Sequence changes in a minibinder against a Bradyrhizobium head-closure protein

The target was the head-closure protein of Bradyrhizobium.

Target sequence: MAINLDVLLQSPIFDFWAVDCTFVPLKSQPSASSYPGRGILNTYSTDVTALDGSLYSDQRTILDIRESEFAVLPMQNDHVIIPVDCNNVPKGEYQIVDAVSDGGGQTMLTIRKYETVI

Starting binder sequence: SNVTLKVEKFKEGYVRGLLIEISNPQKGKALVRIAFDKKKNKYSISVIEDGRETLKKEDLLYHQMRRIYLRVARKYQ

Here is the predicted structure of the unmutated complex.
């Protein structure tokens, strides 16, 4: 019997580390209402050299999702609302700027804070 | 062949994780510790195979940690 260990571990991993989200399917399902979901939130910094040679940090935010939990996968230009992170720090609304499947049942969403422009 | 999987959750201060035992009678046993440090917002993974630590990585993003555990798990399938 072949066991897919990645699939067997996805449920406890997401139960343990995922944060609650609300997905806004602006592009993937333009006529549909927002719906609840969850994902594993990571924020990290990379160093960037500006044109003048100075160094500054660029923040990257990634939300990993379990594909089997979605009827229609989120895609680029959908939004996602993340009320709090795992430490209850308020986050807010994000735009999905890229979505890459790993071929093993998880999709990595690169997200950027959506600033409401007035 | 038969593979057994035992999973146990643990929590130590700001660190939360999984202790995973992968056993295959023909290929051996691996003990995998995956941890998330909520304060650092980073993952770590350590692996003991046949009683020896064969891998330890810290300060990982989730997808980096995931790639490592997939590689380890494939050895026992």
């Amino acid at each position: 019997m072949a066991i897919n260990l990645d699939v067997l571990l996805q449920s406890p991993i997401f139960d343990f580390w995922a944060v609650d989200c609300t997905f806004v399917p602006l592009k993937s399902q333009p006529s549909a209402s927002s719906y609840p979901g969850r994902g594993i939130l990571n924020t990290y910094s990379t160093d960037v050299t500006a044109l003048d040679g100075s160094l500054y940090s660029d923040q990257r935010t990634i939300l990993d999702i379990r594909e089997s939990e979605f009827a229609v996968l989120p895609m680029q230009n959908d939004h996602v609302i993340i009320p709090v992170d795992c430490n209850n720090v308020p986050k807010g609304e994000y735009q999905i700027v890229d979505a890459v499947s790993d071929g093993g049942g998880q999709t990595m969403l690169t997200i950027r804070k959506y600033e409401t422009v007035i | 062949s038969n593979v057994t999987l035992k999973v146990e959750k643990f929590k130590e201060g700001y660190v939360r994780g999984l202790l995973i035992e992968i056993s295959n009678p023909q290929k051996g046993k691996a003990l995998v510790r995956i941890a998330f440090d909520k304060k650092k917002n980073k993952y770590s993974i350590s692996v003991i195979e046949d009683g020896r630590e064969t891998l330890k990585k810290e300060d990982l993003l989730y997808h980096q940690m995931r790639r490592i555990y997939l590689r380890v798990a494939r050895k026992y399938q």

All structures and binding effects described here were predicted by computation rather than measured.

(1) The first mutant introduced N41G/Y43W into strand 4 of the starting binder, where N41 had hydrogen-bonded to the backbone of target T43 and Y43 had rested against target W17. With these changes, the binder was predicted to bind far more tightly. W43 kept the contact with target W17 and added a hydrogen bond to target N42, while G41 made no lasting contact. The indole, a broad aromatic face with its own hydrogen-bond donor, plausibly suited this site, although the two changes were not tested apart. The mutant became the incumbent, the best design so far.

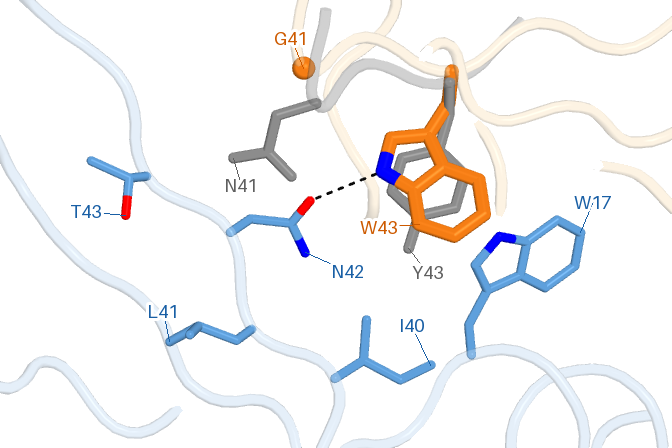
Y43W and N41G beside target W17, N42 and T43, with old side chains in gray, new ones in orange and target residues in blue. Throughout, dashed lines are the polar contacts of just the one model drawn; the description keeps to bonds found in a majority of the models.

(2) R16H/A73T replaced a strand 2 arginine that touched target F16 and hydrogen-bonded to its backbone, and a helix alanine next to target L9. Against the incumbent, the pair was predicted to leave binding essentially unchanged. H16 kept the contact but not the hydrogen bond, and T73 still met target L9, now joined by binder Q77. The lost bond therefore seemed dispensable. Neither change was kept.

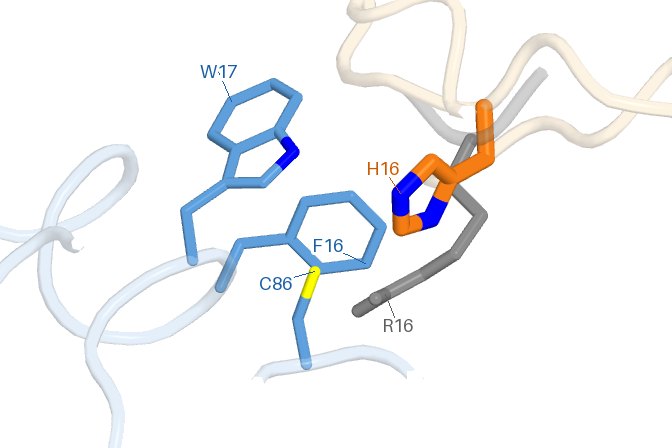
R16H with target F16, W17 and C86.

(3) Y14N/H63V altered a loop tyrosine and a helix histidine, neither in steady contact with the target in the incumbent. The predicted effect was a far looser hold. Neither new side chain engaged the target, and binder Y62 gained a contact with target I13, so the contacts did not explain the loss. The incumbent stood.

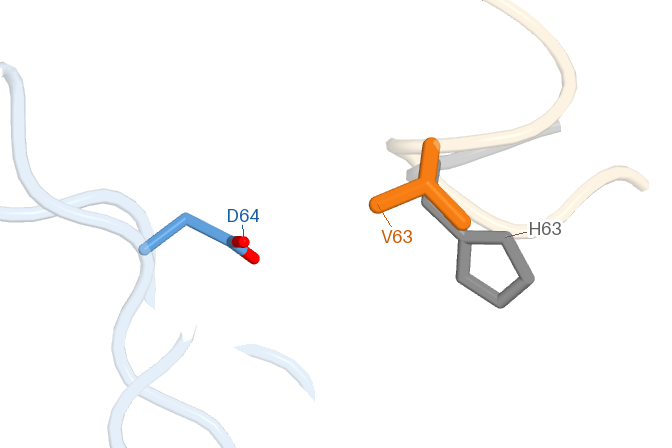
H63V near target D64.

(4) K38P/Y69M exchanged a loop lysine hydrogen-bonded to target N87, and a helix tyrosine that lay against target L9 and I13 and bonded to the backbone of that leucine. With both changes, the modelled binder bound less tightly. P38 reached target N87 through a backbone hydrogen bond, and M69 kept both nonpolar contacts but made no hydrogen bond. Nearby packing rearranged, with binder L70 and A73 leaving target L9. Losing the rigid ring and its hydroxyl may have been costly, though proline could also have strained the loop. The mutant was set aside.

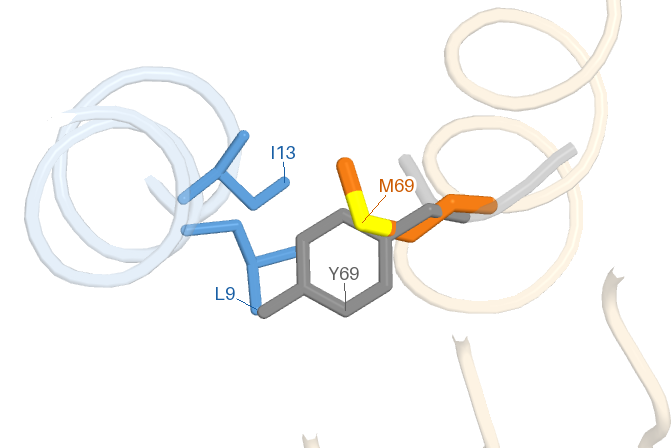
Y69M alongside target L9 and I13.

(5) G41N/L61N restored the original asparagine in place of a glycine with no steady contact, and replaced a loop leucine lying against target Y44. Relative to the incumbent, this was predicted to make a better binder. N41 hydrogen-bonded to both the backbone and the side chain of target T43, and N61 stayed against target Y44. Binder Y62 and H63 gained contacts with target N42 and D64, respectively. A closer polar fit along the target's strands was the likely reason, with either change possibly responsible. This mutant became the incumbent, carrying Y43W/L61N relative to the start.

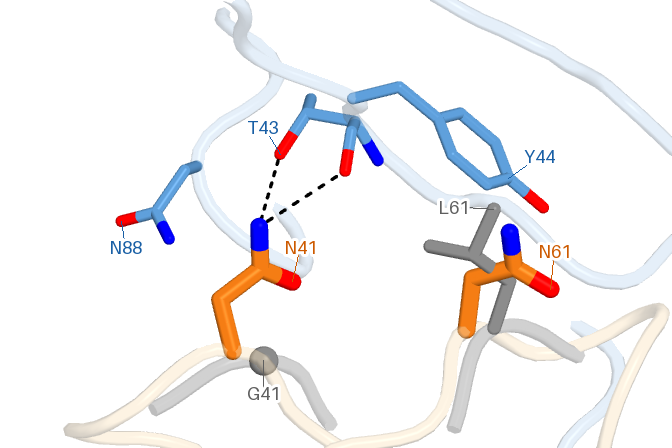
G41N and L61N with target T43, Y44 and N88.

(6) K9R/L18Y changed a strand 1 lysine that touched target F16 and a strand 2 leucine nestled against target P12, F16 and W17. With this pair, the binder was expected to bind far less tightly. It adopted a different pose, in which R9 formed a salt bridge with target D102, while Y18 met target L9, Q10 and I13 and hydrogen-bonded to target Q10 and Q106. Tyrosine may have been too large or polar for the leucine's site, and the new interactions apparently did not compensate. Both changes were dropped.

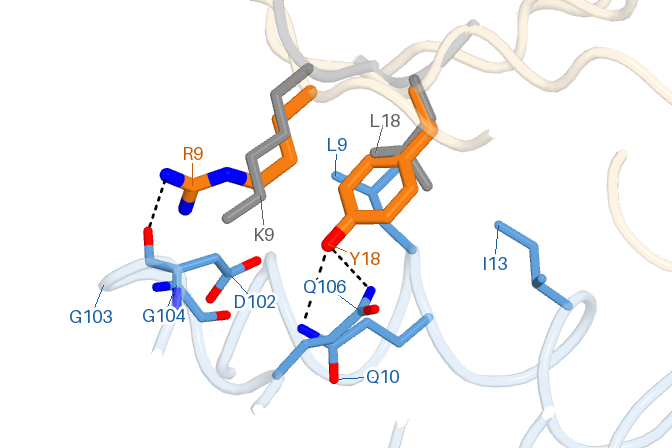
L18Y and K9R with target L9, Q10, I13, D102 and Q106, the old binder superimposed on the new pose.

(7) V7I/L70M altered a strand 1 valine touching target P12 and a helix leucine touching target Q10. The computed hold was neither tighter nor looser. I7 remained on target P12, which binder I20 now also reached, and M70 spread across target D6, L9 and Q10. Both positions seemed to tolerate a similar nonpolar residue without profiting from the added contact. The incumbent was retained.

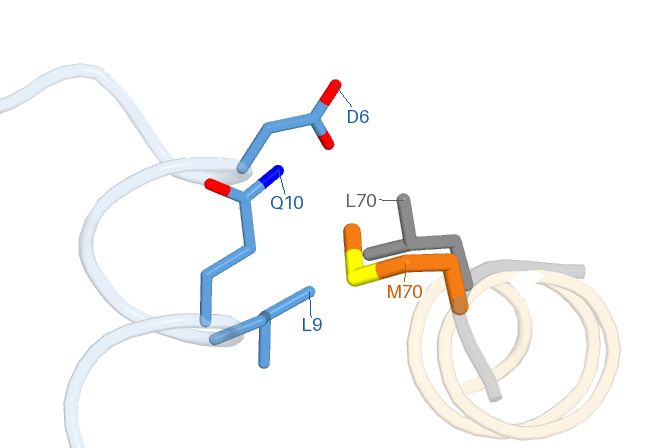
L70M beside target D6, L9 and Q10.

(8) R16L/L18V shortened two strand 2 residues, the arginine bonded to the backbone of target F16 and the leucine contacting target P12, F16 and W17. Against the incumbent, the pair was predicted to give a much poorer binder. L16 touched target F16 without the hydrogen bond, and V18 kept target F16 and W17 but no longer reached P12. Because mutant 2 had lost the same bond harmlessly, underfilling at binder position 18 was the likelier cause, though L16 could have contributed. Neither change was carried forward.

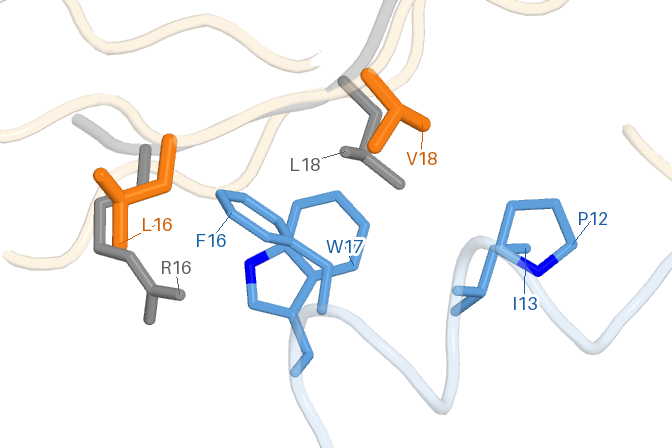
L18V and R16L with target P12, I13, F16 and W17.

(9) W43F/H63R replaced the tryptophan that engaged target W17 and N42, and a histidine that now touched target M108 and hydrogen-bonded to target D64. The predicted hold on the target was looser. F43 still met target W17 but had no donor for target N42, and R63 lay against target Y44, D64 and M108 without a hydrogen bond. Binder N41 also lost its bond to the backbone of target T43. The result was consistent with a role for the indole's hydrogen bond, without isolating it. The incumbent remained.

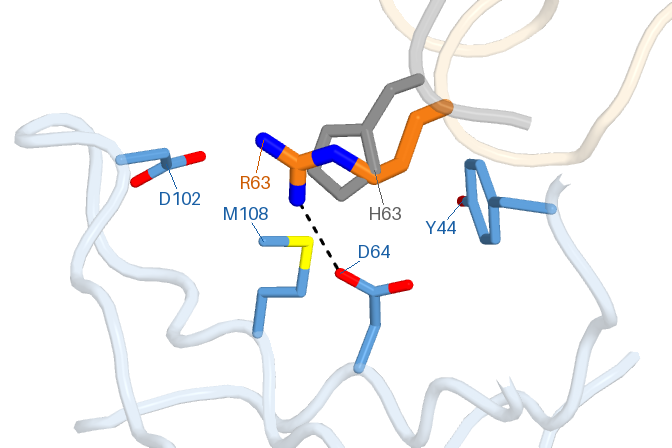
H63R among target Y44, D64, D102 and M108.

(10) N41Q/H63K exchanged the asparagine bonded to target T43 and the histidine contacting target D64 and M108. With these changes, the modelled binder bound about as tightly as before. Q41 lay against target N87 and N88 instead, while K63 touched target Y44 and M108 and made a backbone hydrogen bond to that tyrosine. The bonds to target T43 and D64 thus appeared replaceable, perhaps because the new contacts offset them. The mutant was not adopted.

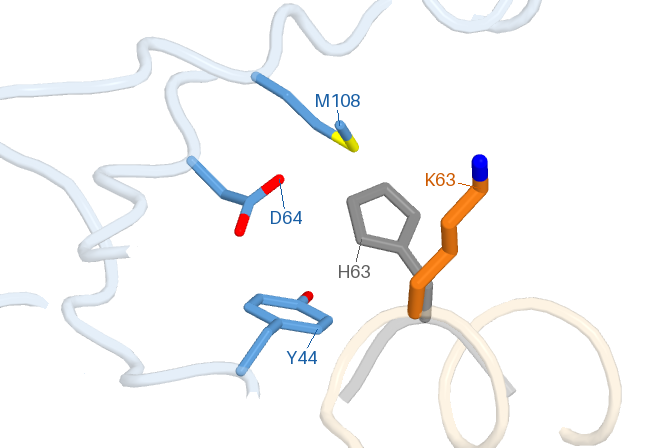
H63K with target Y44, D64 and M108.

(11) N41D/R66H changed the same asparagine, at target T43, along with a helix arginine that formed a salt bridge with target D102, hydrogen-bonded to target Q10 and touched target Q106. Compared with the incumbent, the predicted result was a poorer binder. D41 only grazed target T43, and H66 contacted target Q10 and Q106, bonding to the latter, with no salt bridge. A carboxylate may have been unwelcome beside the target's backbone, or polar losses at both sites may have added up. The changes were discarded.

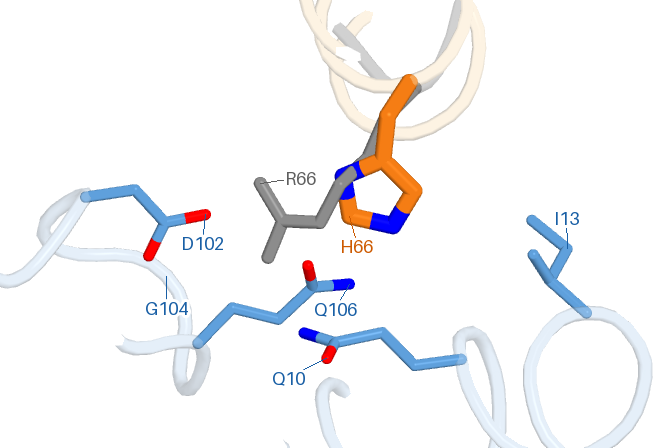
R66H near target Q10, D102 and Q106.

(12) R16H/I34V revisited the arginine on target F16 and trimmed a strand 3 isoleucine touching target I13 and W17. The computed hold stayed about the same. H16 merely brushed target F16 and W17, and V34 retained only target W17. Binder M65 picked up a contact with target I13, possibly making up for the missing methyl group. The incumbent was kept.

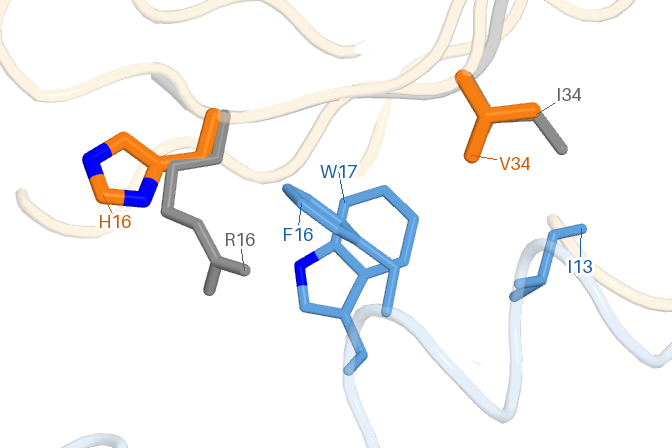
I34V and R16H beside target I13, F16 and W17.

(13) Y69K/R74F replaced the tyrosine on target L9 and I13 and a helix arginine salt-bridged to target D6. With this pair, the binder was predicted to bind less tightly. The pose shifted, K69 took over the pairing with target D6, and F74 touched target I3 and formed a backbone-to-backbone hydrogen bond with target M1. As in mutant 4, removing the tyrosine from a nonpolar stretch of target helix was a plausible cause, although the loss of binder R74 could also have mattered. Neither change was retained.

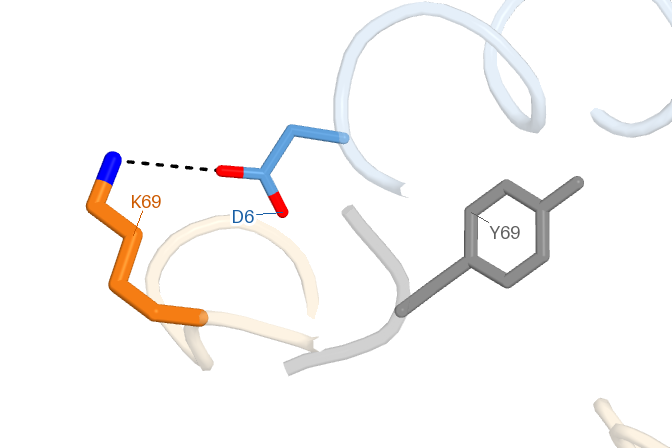
Y69K and target D6, with the old binder overlaid on the new pose.

(14) L18F/Y62H altered the leucine on target P12, F16 and W17, and a helix tyrosine that contacted target I40, N42, D64 and Q106 and hydrogen-bonded to the last. Against the incumbent, it was predicted to yield a far poorer binder. The mutant could not be placed reliably on the target, so no new contacts could be assigned. Crowding at binder position 18, loss of the tyrosine's reach, or both might have been responsible. The incumbent stood.

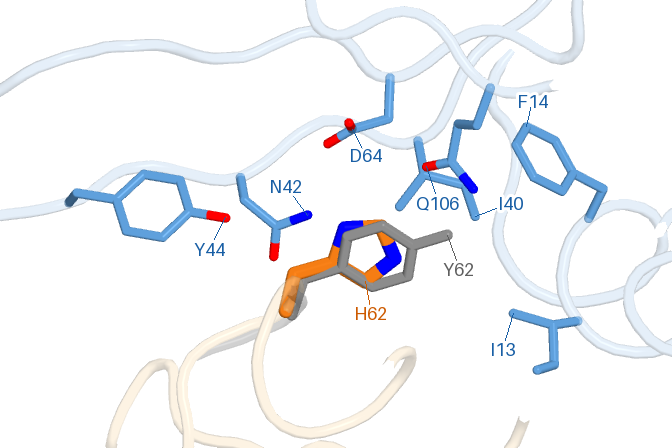
Y62H with target I40, N42, D64 and Q106, the mutant superimposed on the earlier design's pose.

(15) L18Q/R74A put a polar residue in place of the leucine on target P12, F16 and W17, and removed the arginine paired with target D6. The predicted effect was a looser hold. Q18 stayed against target F16 and W17 and hydrogen-bonded to target W17 and the backbone of target P12, while A74 scarcely reached target L9. Binder R16 moved from target F16 to W17. The new bonds may not have repaid the cost of taking an amide out of water, and the missing salt bridge may have added to the loss. The mutant was set aside.

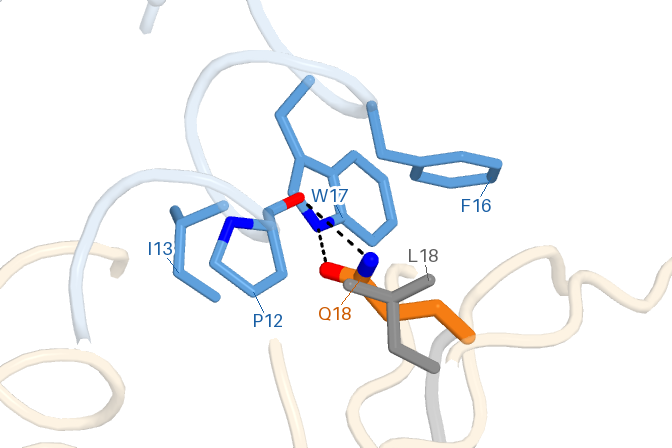
L18Q among target P12, I13, F16 and W17.

(16) V7Y/R66L replaced the valine on target P12 and the arginine engaging target Q10, D102 and Q106. With these changes, the binder was expected to bind about as tightly as the incumbent. Y7 stayed on target P12, L66 only skimmed target Q10, I13 and Q106, and binder L70 gained a contact with target D6. The salt bridge to target D102 thus seemed inessential, suggesting that its loss alone did not account for mutant 11. The incumbent was unchanged.

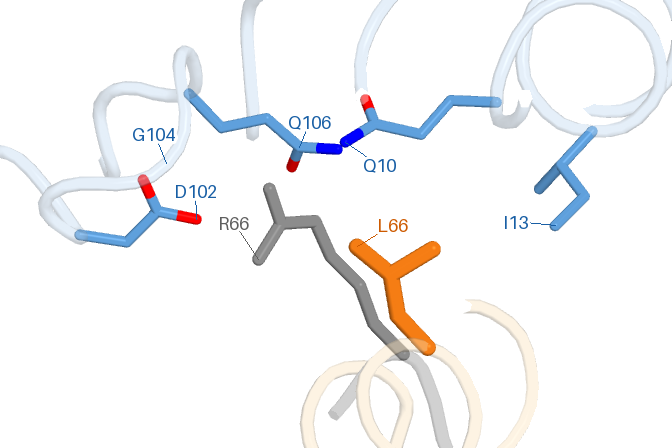
R66L near target Q10, I13, D102 and Q106.

The best design overall was mutant 5, which differed from the start by Y43W/L61N. Its interface was modelled with confidence, and it was predicted to bind far more tightly than the starting binder.

Final binder sequence: SNVTLKVEKFKEGYVRGLLIEISNPQKGKALVRIAFDKKKNKWSISVIEDGRETLKKEDLNYHQMRRIYLRVARKYQ

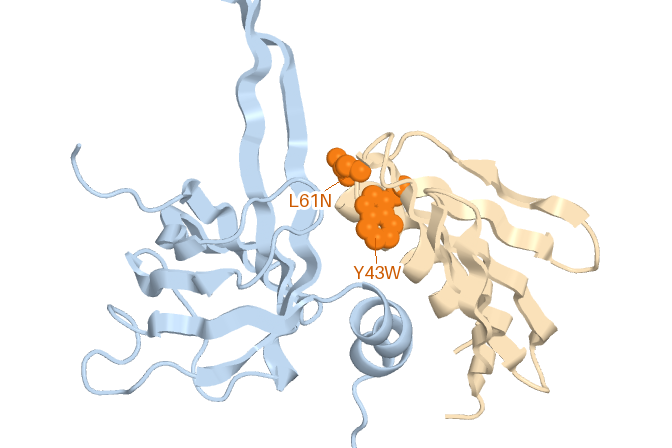
The whole final complex, with the target in pale blue, the binder in pale orange and side chains that differ from the start as orange spheres.

The predictions favored a binder that covered the target's nonpolar helical surface (L9, P12, I13, F16 and W17) and hydrogen-bonded to its strands. Because changes came in pairs, the preferences at individual positions remained inferences. Binder position 18 appeared to need a medium-sized nonpolar side chain, as every mutant replacing its leucine with a smaller, aromatic or polar residue had weaker predicted binding. Aromatic residues able to donate a hydrogen bond were favored elsewhere in the binder: W43 against target W17 and N42, Y69 against target L9 and I13, and, on thinner evidence, Y62 against target I40 and Q106. Binder N41 and N61 together suited target T43 and Y44.

The models tolerated, without gain, the binder changes V7I, V7Y, R16H, I34V, N41Q, H63K, R66L, L70M and A73T. They argued against replacing binder L18, W43, Y62 or Y69, and for caution over aspartate at position 41, valine or arginine at position 63, and removal of R74, the partner of target D6. Extra contacts or hydrogen bonds did not by themselves improve predicted binding, particularly where they displaced well-fitted nonpolar packing.